The target was a disease resistance N-terminal domain-containing protein from Poaceae.

Target sequence: MAPVVSASLGTLGPLLVKLTAFLAGECGCLKGVRREIRSLKSELTSMHAAVQKYTMLVDPDVEVKACISLVRELAYDIEDCVDKFIHQLGSGGRHGSFMDFFRKTAHRLKTLGSRRGITTKLMI

Starting minibinder sequence: NELEEFEEEIDEAMDEYDEEEEFLVANRGNEVIDFTAIDILLENIAGTVDYLEQSPSEEEAQLYLKFLKRLVSILRKLVYN

Predicted starting complex, target first:
């Protein structure tokens, strides 16, 4: 069993519970938001099932390769997301604490990629 | 060059967060504990839902949704790639 993937699987379950609780709340002014969250919950449920199948694989080399590739793609996608968020700031309101959360996310992904690169290099 | 200004803010924030990240790693036990990209994504998806639960304006909610959809899109690549 891949411990890293198993830990991620445990986190996805609580997230699905959180989304279900969000959808159970009542707020008419957020009707478009609720529809989008329901769609995202459905997609995350499918991913949860897929990740459970993945954790049954007995190939640790697949897990290591996936992590390296995913971290690089994730870093690039976060940078693209930052660019689009800057564009939205120019056309709309700003939220300081959300920006700090976003910056912290980018930082954690950058440092994770560096640590995993070093660790993988030593293992090869 | 609003992008360049934002990147400088990110670099400064990264310097501040390096100490926090190293502390977190040191308190995880014997060896450096690797966080997976999936765990980081799931934490940030949950955090973005927390912002949505705080009754944001429609403009704020749309921005949070856009960010949330990007995180789920990245997670999709991780799960199905």
């Amino acid at each position: 069993m891949a411990p890293v993937v198993s830990a991620s699987l445990g986190t996805l379950g609580p997230l699905l519970v959180k989304l279900t609780a969000f959808l159970a709340g009542e707020c008419g002014c957020l009707k478009g938001v609720r529809r989008e969250i329901r769609s995202l919950k459905s997609e995350l449920t499918s991913m949860h099932a897929a990740v459970q199948k993945y954790t049954m694989l007995v190939d640790p080399d697949v897990e290591v390769k996936a992590c390296i590739s995913l971290v690089r793609e994730l870093a690039y996608d976060i940078e693209d997301c930052v660019d689009k968020f800057i564009h939205q700031l120019g056309s709309g309101g700003r939220h300081g604490s959300f920006m700090d959360f976003f910056r912290k996310t980018a930082h954690r992904l950058k440092t994770l990629g560096s640590r995993r690169g070093i660790t993988t290099k030593l293992m090869i | 060059n609003e992008l360049e200004e934002f990147e400088e803010e990110i670099d400064e924030a990264m310097d501040e967060y390096d100490e926090e990240e190293e502390f977190l790693v040191a308190n995880r036990g014997n060896e450096v504990i690797d966080f997976t990209a999936i765990d980081i994504l799931l934490e940030n998806i949950a955090g973005t839902v927390d912002y949505l639960e705080q009754s944001p304006s429609e403009e704020e909610a749309q921005l949070y949704l856009k960010f949330l959809k990007r995180l789920v899109s990245i997670l999709r690549k991780l799960v199905y790639n």

All structures and changes in binding were computed, not measured.

## Mutant 1

The variant with Phe6 to Ile and Leu78 to Met was predicted to bind as well as the parent sequence, here the starting design, and was not kept. Phe6, in the binder's first helix, had rested against target Val82, Ile86 and Met99, whereas the smaller Ile found no steady partner. Position 78 left target Leu70 and only grazed Leu74. The pose shifted, perhaps offsetting these losses.

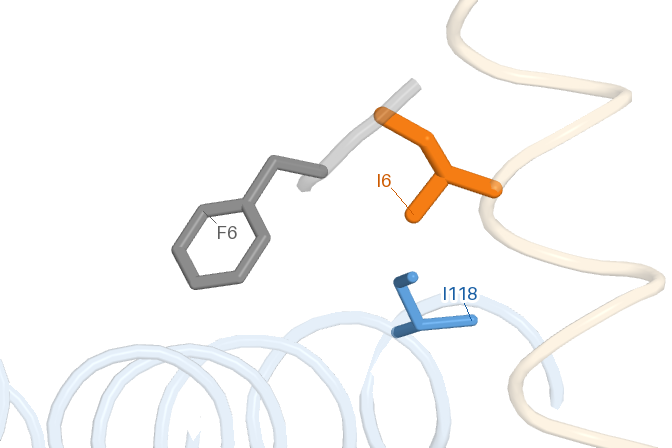
Phe6 to Ile is shown near target Ile118, with the old binder laid onto the new pose, the old side chain gray, the new one orange and the target blue. Dashes in these pictures mark polar contacts in a single prediction; some don't hold up in repeat predictions, and the text doesn't count them.

## Mutant 2

Predicted affinity after Phe6 to Val and Val72 to Ala stood below that of the parent sequence, which was retained. Position 6 again lost its contacts as the pose moved, and Ala72 in the third helix only brushed target Leu40, where Val had packed. Since losing Phe6 had been tolerated before, the shortened side chain at 72 was the likelier cause.

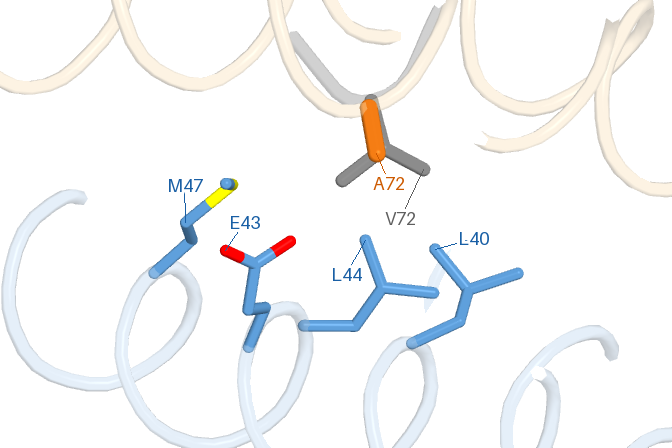
Val72 to Ala is shown with target Leu40, Glu43, Leu44 and Met47.

## Mutant 3

Ile45 to Phe with Arg76 to Phe did not move predicted binding, and neither was kept. In a shifted pose, Phe45 in the second helix reached beyond target Leu15 to Leu19 and Leu44. Phe76 stayed against target Met47 but lost the salt bridge to target Glu43, so added nonpolar packing may have balanced lost charge pairing.

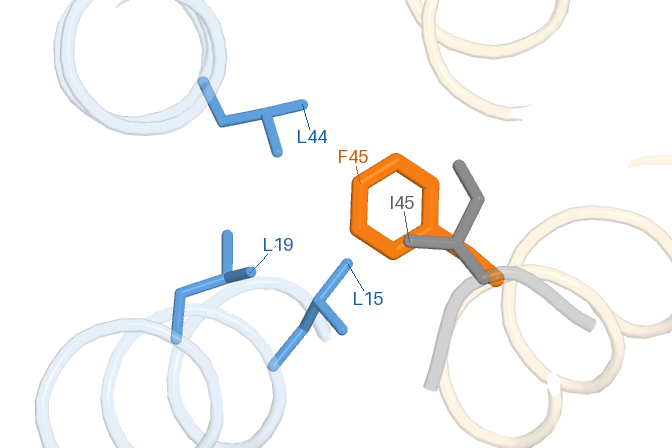
Ile45 to Phe is shown with target Leu15, Leu19 and Leu44.

## Mutant 4

Compared with the parent sequence, the binder carrying Tyr64 to Ile and Tyr80 to Gln showed essentially no change in computed affinity and was set aside. As the pose shifted, position 64 moved from target Phe98 to Phe85. Gln80 gave up tyrosine's hydrogen bond to the target Ser46 backbone and its packing on Met47 and Ala50, suggesting that these contacts were dispensable.

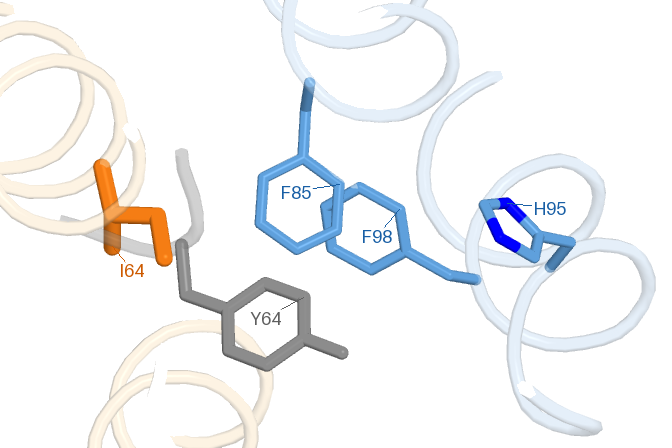
Tyr64 to Ile is shown with target Phe85, His95 and Phe98.

## Mutant 5

Taken together, Glu20 to Val and Leu42 to Ser strongly favored predicted binding, and both entered the parent sequence. Glu20 in the first helix had lacked a steady partner, but Val packed against target Ala106, Leu109 and Lys110, a largely nonpolar patch likely to suit it better than a carboxylate. Ser42 kept leucine's neighbors, target Thr11 and Leu12, with less bulk. The pose shifted, bringing binder Phe6 onto target His95 and Phe98. Either replacement, or both, could have produced the gain.

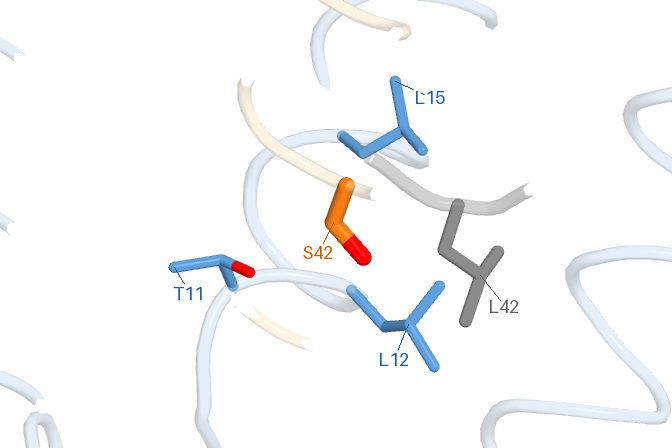
Leu42 to Ser is shown with target Thr11, Leu12 and Leu15, with the old binder laid onto the new pose.

## Mutant 6

With Leu41 to Val and Val49 to Arg swapped in, the binder ended up far weaker in prediction than the parent sequence and was dropped. Leu41 had packed on target Leu109, and Val49 on target Lys18 and Leu19. The mutant could not be placed reliably, so its contacts offered no explanation. Repulsion between Arg49 and target Lys18 was plausible, as was lost reach at 41.

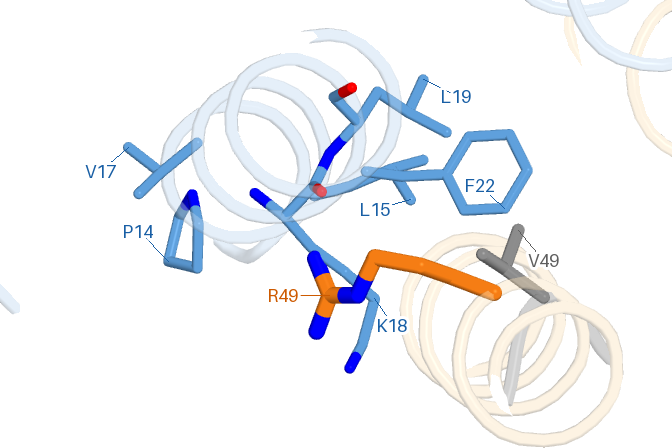
Val49 to Arg is shown near target Leu15, Lys18, Leu19 and Phe22, with the mutant laid onto the earlier pose.

## Mutant 7

The variant with Thr36 to Leu and Val72 to Thr was modelled as equivalent to the parent sequence and was not kept. Leu36 stayed on target Leu112 and exchanged Ser69 for Cys67. Thr72, similar to valine in shape, preserved the packing on target Leu40 that alanine had loosened, suggesting that size mattered more than polarity there.

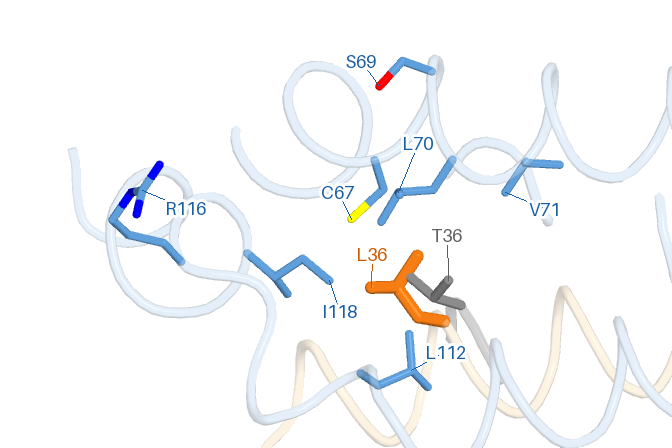
Thr36 to Leu is shown with target Cys67, Ser69 and Leu112.

## Mutant 8

Computed affinity after Ile40 to Met and Tyr51 to Arg stood level with that of the parent sequence, which was retained. The longer Met40 added target Leu112 to its contacts with Glu73 and Leu109. Arg51 still lay against target Phe98, but lost the hydrogen bond to Ser97 and brought a positive charge near target Arg94, with no evident net penalty.

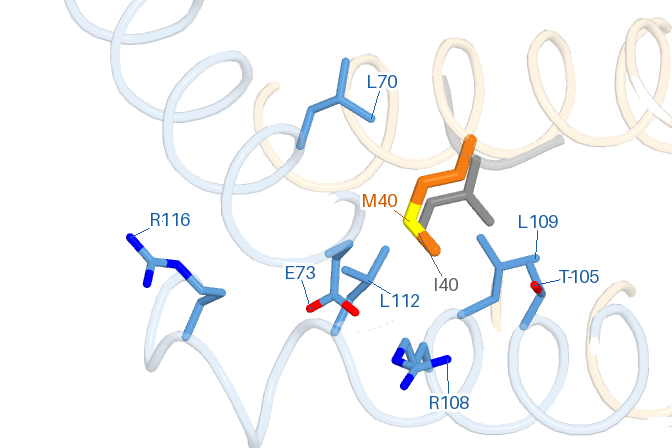
Ile40 to Met is shown with target Glu73, Leu109 and Leu112.

## Mutant 9

Asn44 to Thr with Tyr51 to Leu left predicted binding about where it was, and neither was adopted. Thr44 lost the hydrogen bond to target Thr105 but added packing on Phe102. Leu51 gave up hydrogen bonds to target Arg94 and Ser97 and settled against Phe85 and Phe98. Nonpolar contact appeared to substitute for the polar bonds.

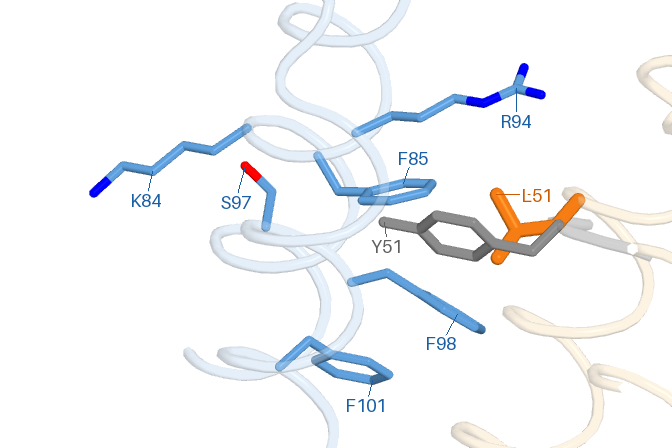
Tyr51 to Leu is shown with target Phe85, Arg94, Ser97 and Phe98.

## Mutant 10

Relative to the parent sequence, the binder carrying Glu31 to Tyr and Asp39 to Glu showed no clear change in predicted affinity and was set aside. Early in the second helix, Tyr31 kept target Val58 and formed a hydrogen bond to Glu63. The longer Glu39 lost aspartate's hydrogen bonding to target Thr11 and lay against Gly10 and Val71, so the effects may have cancelled.

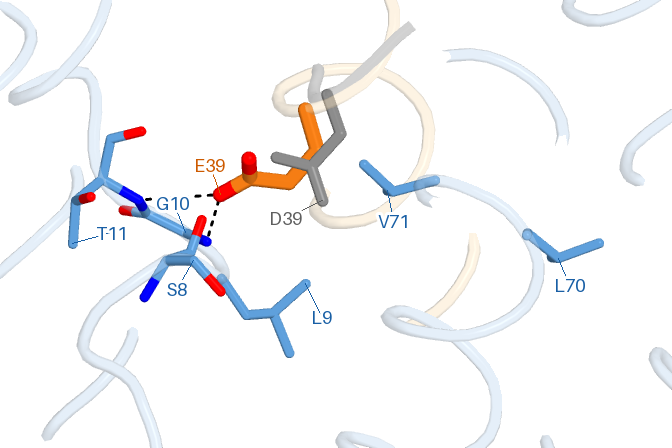
Asp39 to Glu is shown with target Gly10, Thr11, Leu70 and Val71.

## Mutant 11

Taken together, Tyr17 to Trp and Tyr80 to Leu appeared neutral for modelled binding and were not kept. Lacking tyrosine's hydroxyl, Trp17 lost the hydrogen bonds to the backbone of target Phe102 and Ala106, but its larger ring also covered Thr105 and Leu109. Leu80 left target Met47 and merely grazed Ala50, again suggesting that Tyr80 contributed little.

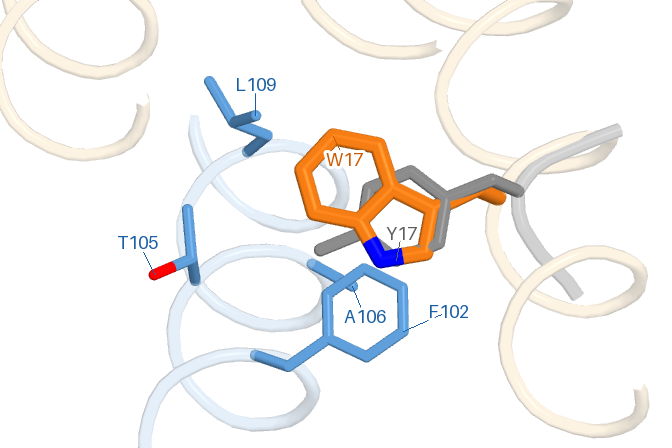
Tyr17 to Trp is shown with target Phe102, Thr105, Ala106 and Leu109.

## Mutant 12

With Met14 to Val and Ser42 to Met swapped in, predicted binding ended up far weaker, and the parent sequence was retained. Val14 lost a marginal contact with target Phe102, Met42 touched target Thr11 and Leu12 just as serine had, and binder Tyr51 lost its hydrogen bond to target Ser97. These modest changes did not explain so large a loss. Crowding at 42 would fit both this result and the earlier gain on removing leucine, although neither mutant isolated that position.

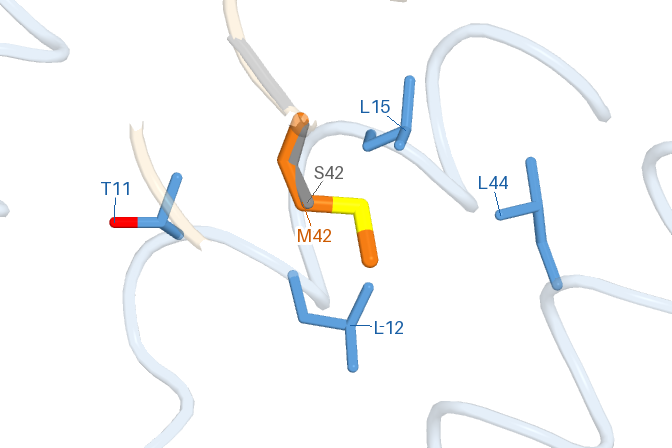
Ser42 to Met is shown with target Thr11, Leu12, Leu15 and Leu44.

## Mutant 13

The variant with Phe6 to Trp and Ile33 to Ser was predicted to match the parent sequence and was not adopted. Trp6 kept target His95 and Met99 but lost Phe98, so the larger ring found no new partner. The small, polar Ser33 scarcely reached target Leu112, where isoleucine had packed, suggesting a minor role for that contact.

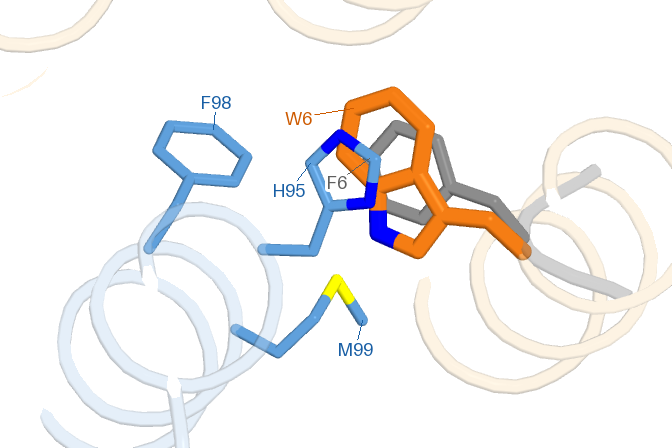
Phe6 to Trp is shown with target His95, Phe98 and Met99.

## Mutant 14

Expected affinity after Ile38 to Leu and Asn44 to Phe stood level with that of the parent sequence, which stayed in place. Leu38 packed on target Gly10 and Val51, whereas isoleucine had made only glancing contacts. Phe44, like threonine before it, traded the hydrogen bond to target Thr105 for contact with Phe102, indicating room for very different side chains.

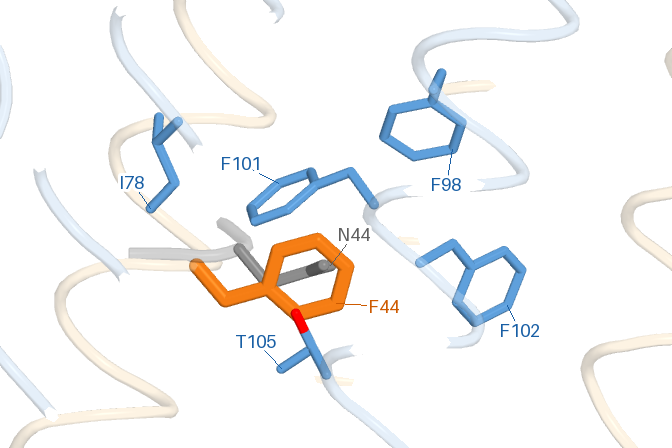
Asn44 to Phe is shown with target Phe101, Phe102 and Thr105.

## Mutant 15

Asn44 to Ser with Leu52 to Ile improved predicted binding, and both were carried forward. Ser44 preserved the hydrogen bond to target Thr105 with a smaller side chain, while Ile52 added target Ile37 to its contacts with Phe22 and Val33. Elsewhere, binder Glu9 gained a salt bridge to target Arg103. Isoleucine's branching may have fitted its nonpolar patch better, but the two contributions were not separated.

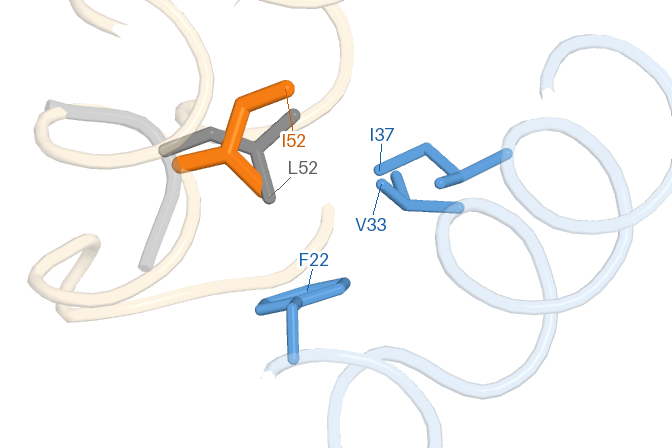
Leu52 to Ile is shown with target Phe22, Val33 and Ile37.

## Mutant 16

Compared with the parent sequence, the binder carrying Tyr51 to Phe and Gln54 to Lys showed a gain in predicted affinity and became the new parent sequence. Without the hydroxyl, Phe51 lost its hydrogen bonds to target Ser97 but added packing on Cys81, Val82 and Phe85 while keeping Phe98 and Phe101. Gln54 had only skimmed target Arg94, whereas the long lysine chain lay on Phe85 and Ile86. Together they probably buried more nonpolar surface.

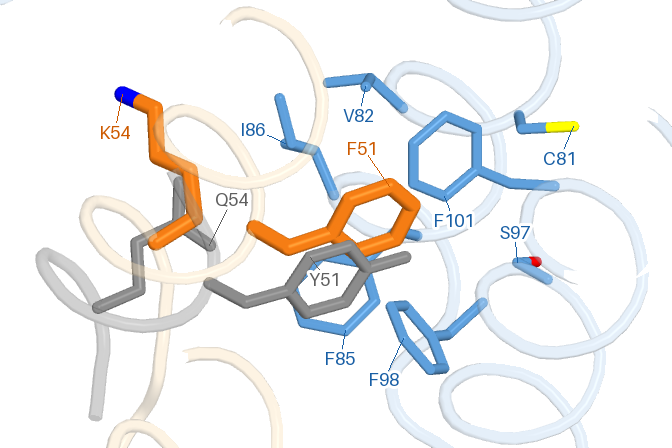
Tyr51 to Phe and Gln54 to Lys are shown with target Cys81, Val82, Phe85, Ile86, Phe98 and Phe101.

## Mutant 17

Taken together, Phe6 to Ile and Phe51 to Tyr appeared neutral for computed binding and were not kept. Ile6 lost contact with target His95, Phe98 and Met99. Tyr51 stayed against target Val82 and Phe85 while hydrogen bonding to Ser97 and the Cys81 backbone. This suggested that the preceding gain owed more to Lys54, or to the ring's placement, than to removing the hydroxyl.

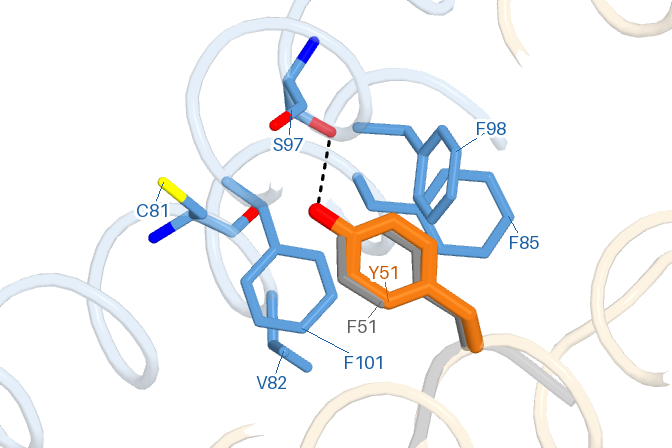
Phe51 to Tyr is shown with target Cys81, Val82, Phe85 and Ser97.

## Mutant 18

With Asp39 to Glu and Ala46 to Gly swapped in, the mutant was predicted to bind much like the parent sequence and was set aside. Glu39 kept target Val71 but lost Ser8 and the hydrogen bond to Thr11, which again seemed dispensable. Gly46 replaced alanine's packing on target Lys18 with a backbone hydrogen bond to it.

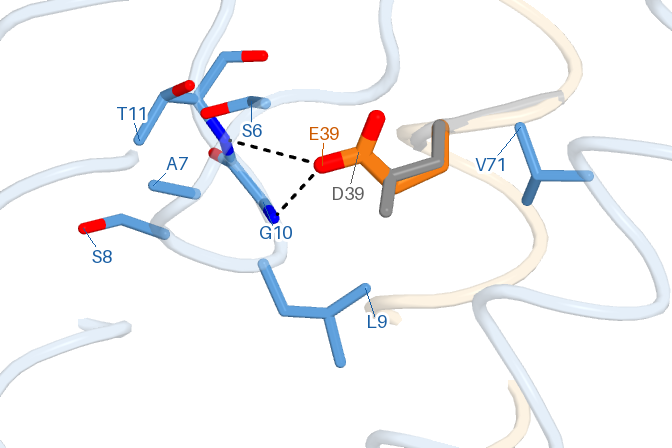
Asp39 to Glu is shown with target Ser8, Thr11 and Val71.

## Final design and target preferences

Mutant 16 was the best design, with predicted binding far better than the start. It carried Glu20 to Val, Leu42 to Ser, Asn44 to Ser, Tyr51 to Phe, Leu52 to Ile and Gln54 to Lys.

Final sequence: NELEEFEEEIDEAMDEYDEVEEFLVANRGNEVIDFTAIDILSESIAGTVDFIEKSPSEEEAQLYLKFLKRLVSILRKLVYN

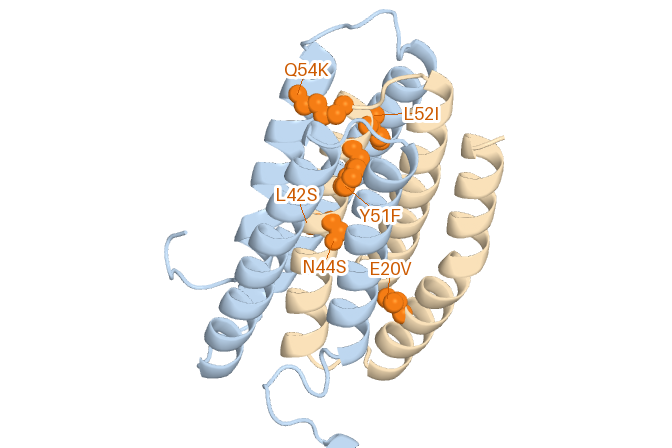
The final complex is shown with the target pale blue, the binder pale orange and side chains that differ from the start as orange spheres.

The predictions favored broad nonpolar coverage of the target's helices, although paired replacements left each positional preference an inference. In the binder's first helix, this meant an aromatic ring at 17 against target Phe102 and a compact hydrophobic residue at 20 against target Ala106 and Leu109. The second helix fared best with a small residue at 42 beside target Thr11 and Leu12, serine at 44 bonded to target Thr105, and isoleucine at 52 reaching target Ile37. An aromatic ring at 51 and lysine at 54 covered the surface around target Phe85. In the third helix, a valine-sized side chain at 72 suited target Leu40.

Binder positions 6, 39 and 80 tolerated change, and larger rings at 6, 17, 44 and 45 brought no evident benefit. The predictions disfavored bulk at 42 combined with valine at 14, arginine at 49 near target Lys18 combined with a shortened residue at 41 and, less severely, alanine at 72 combined with valine at 6.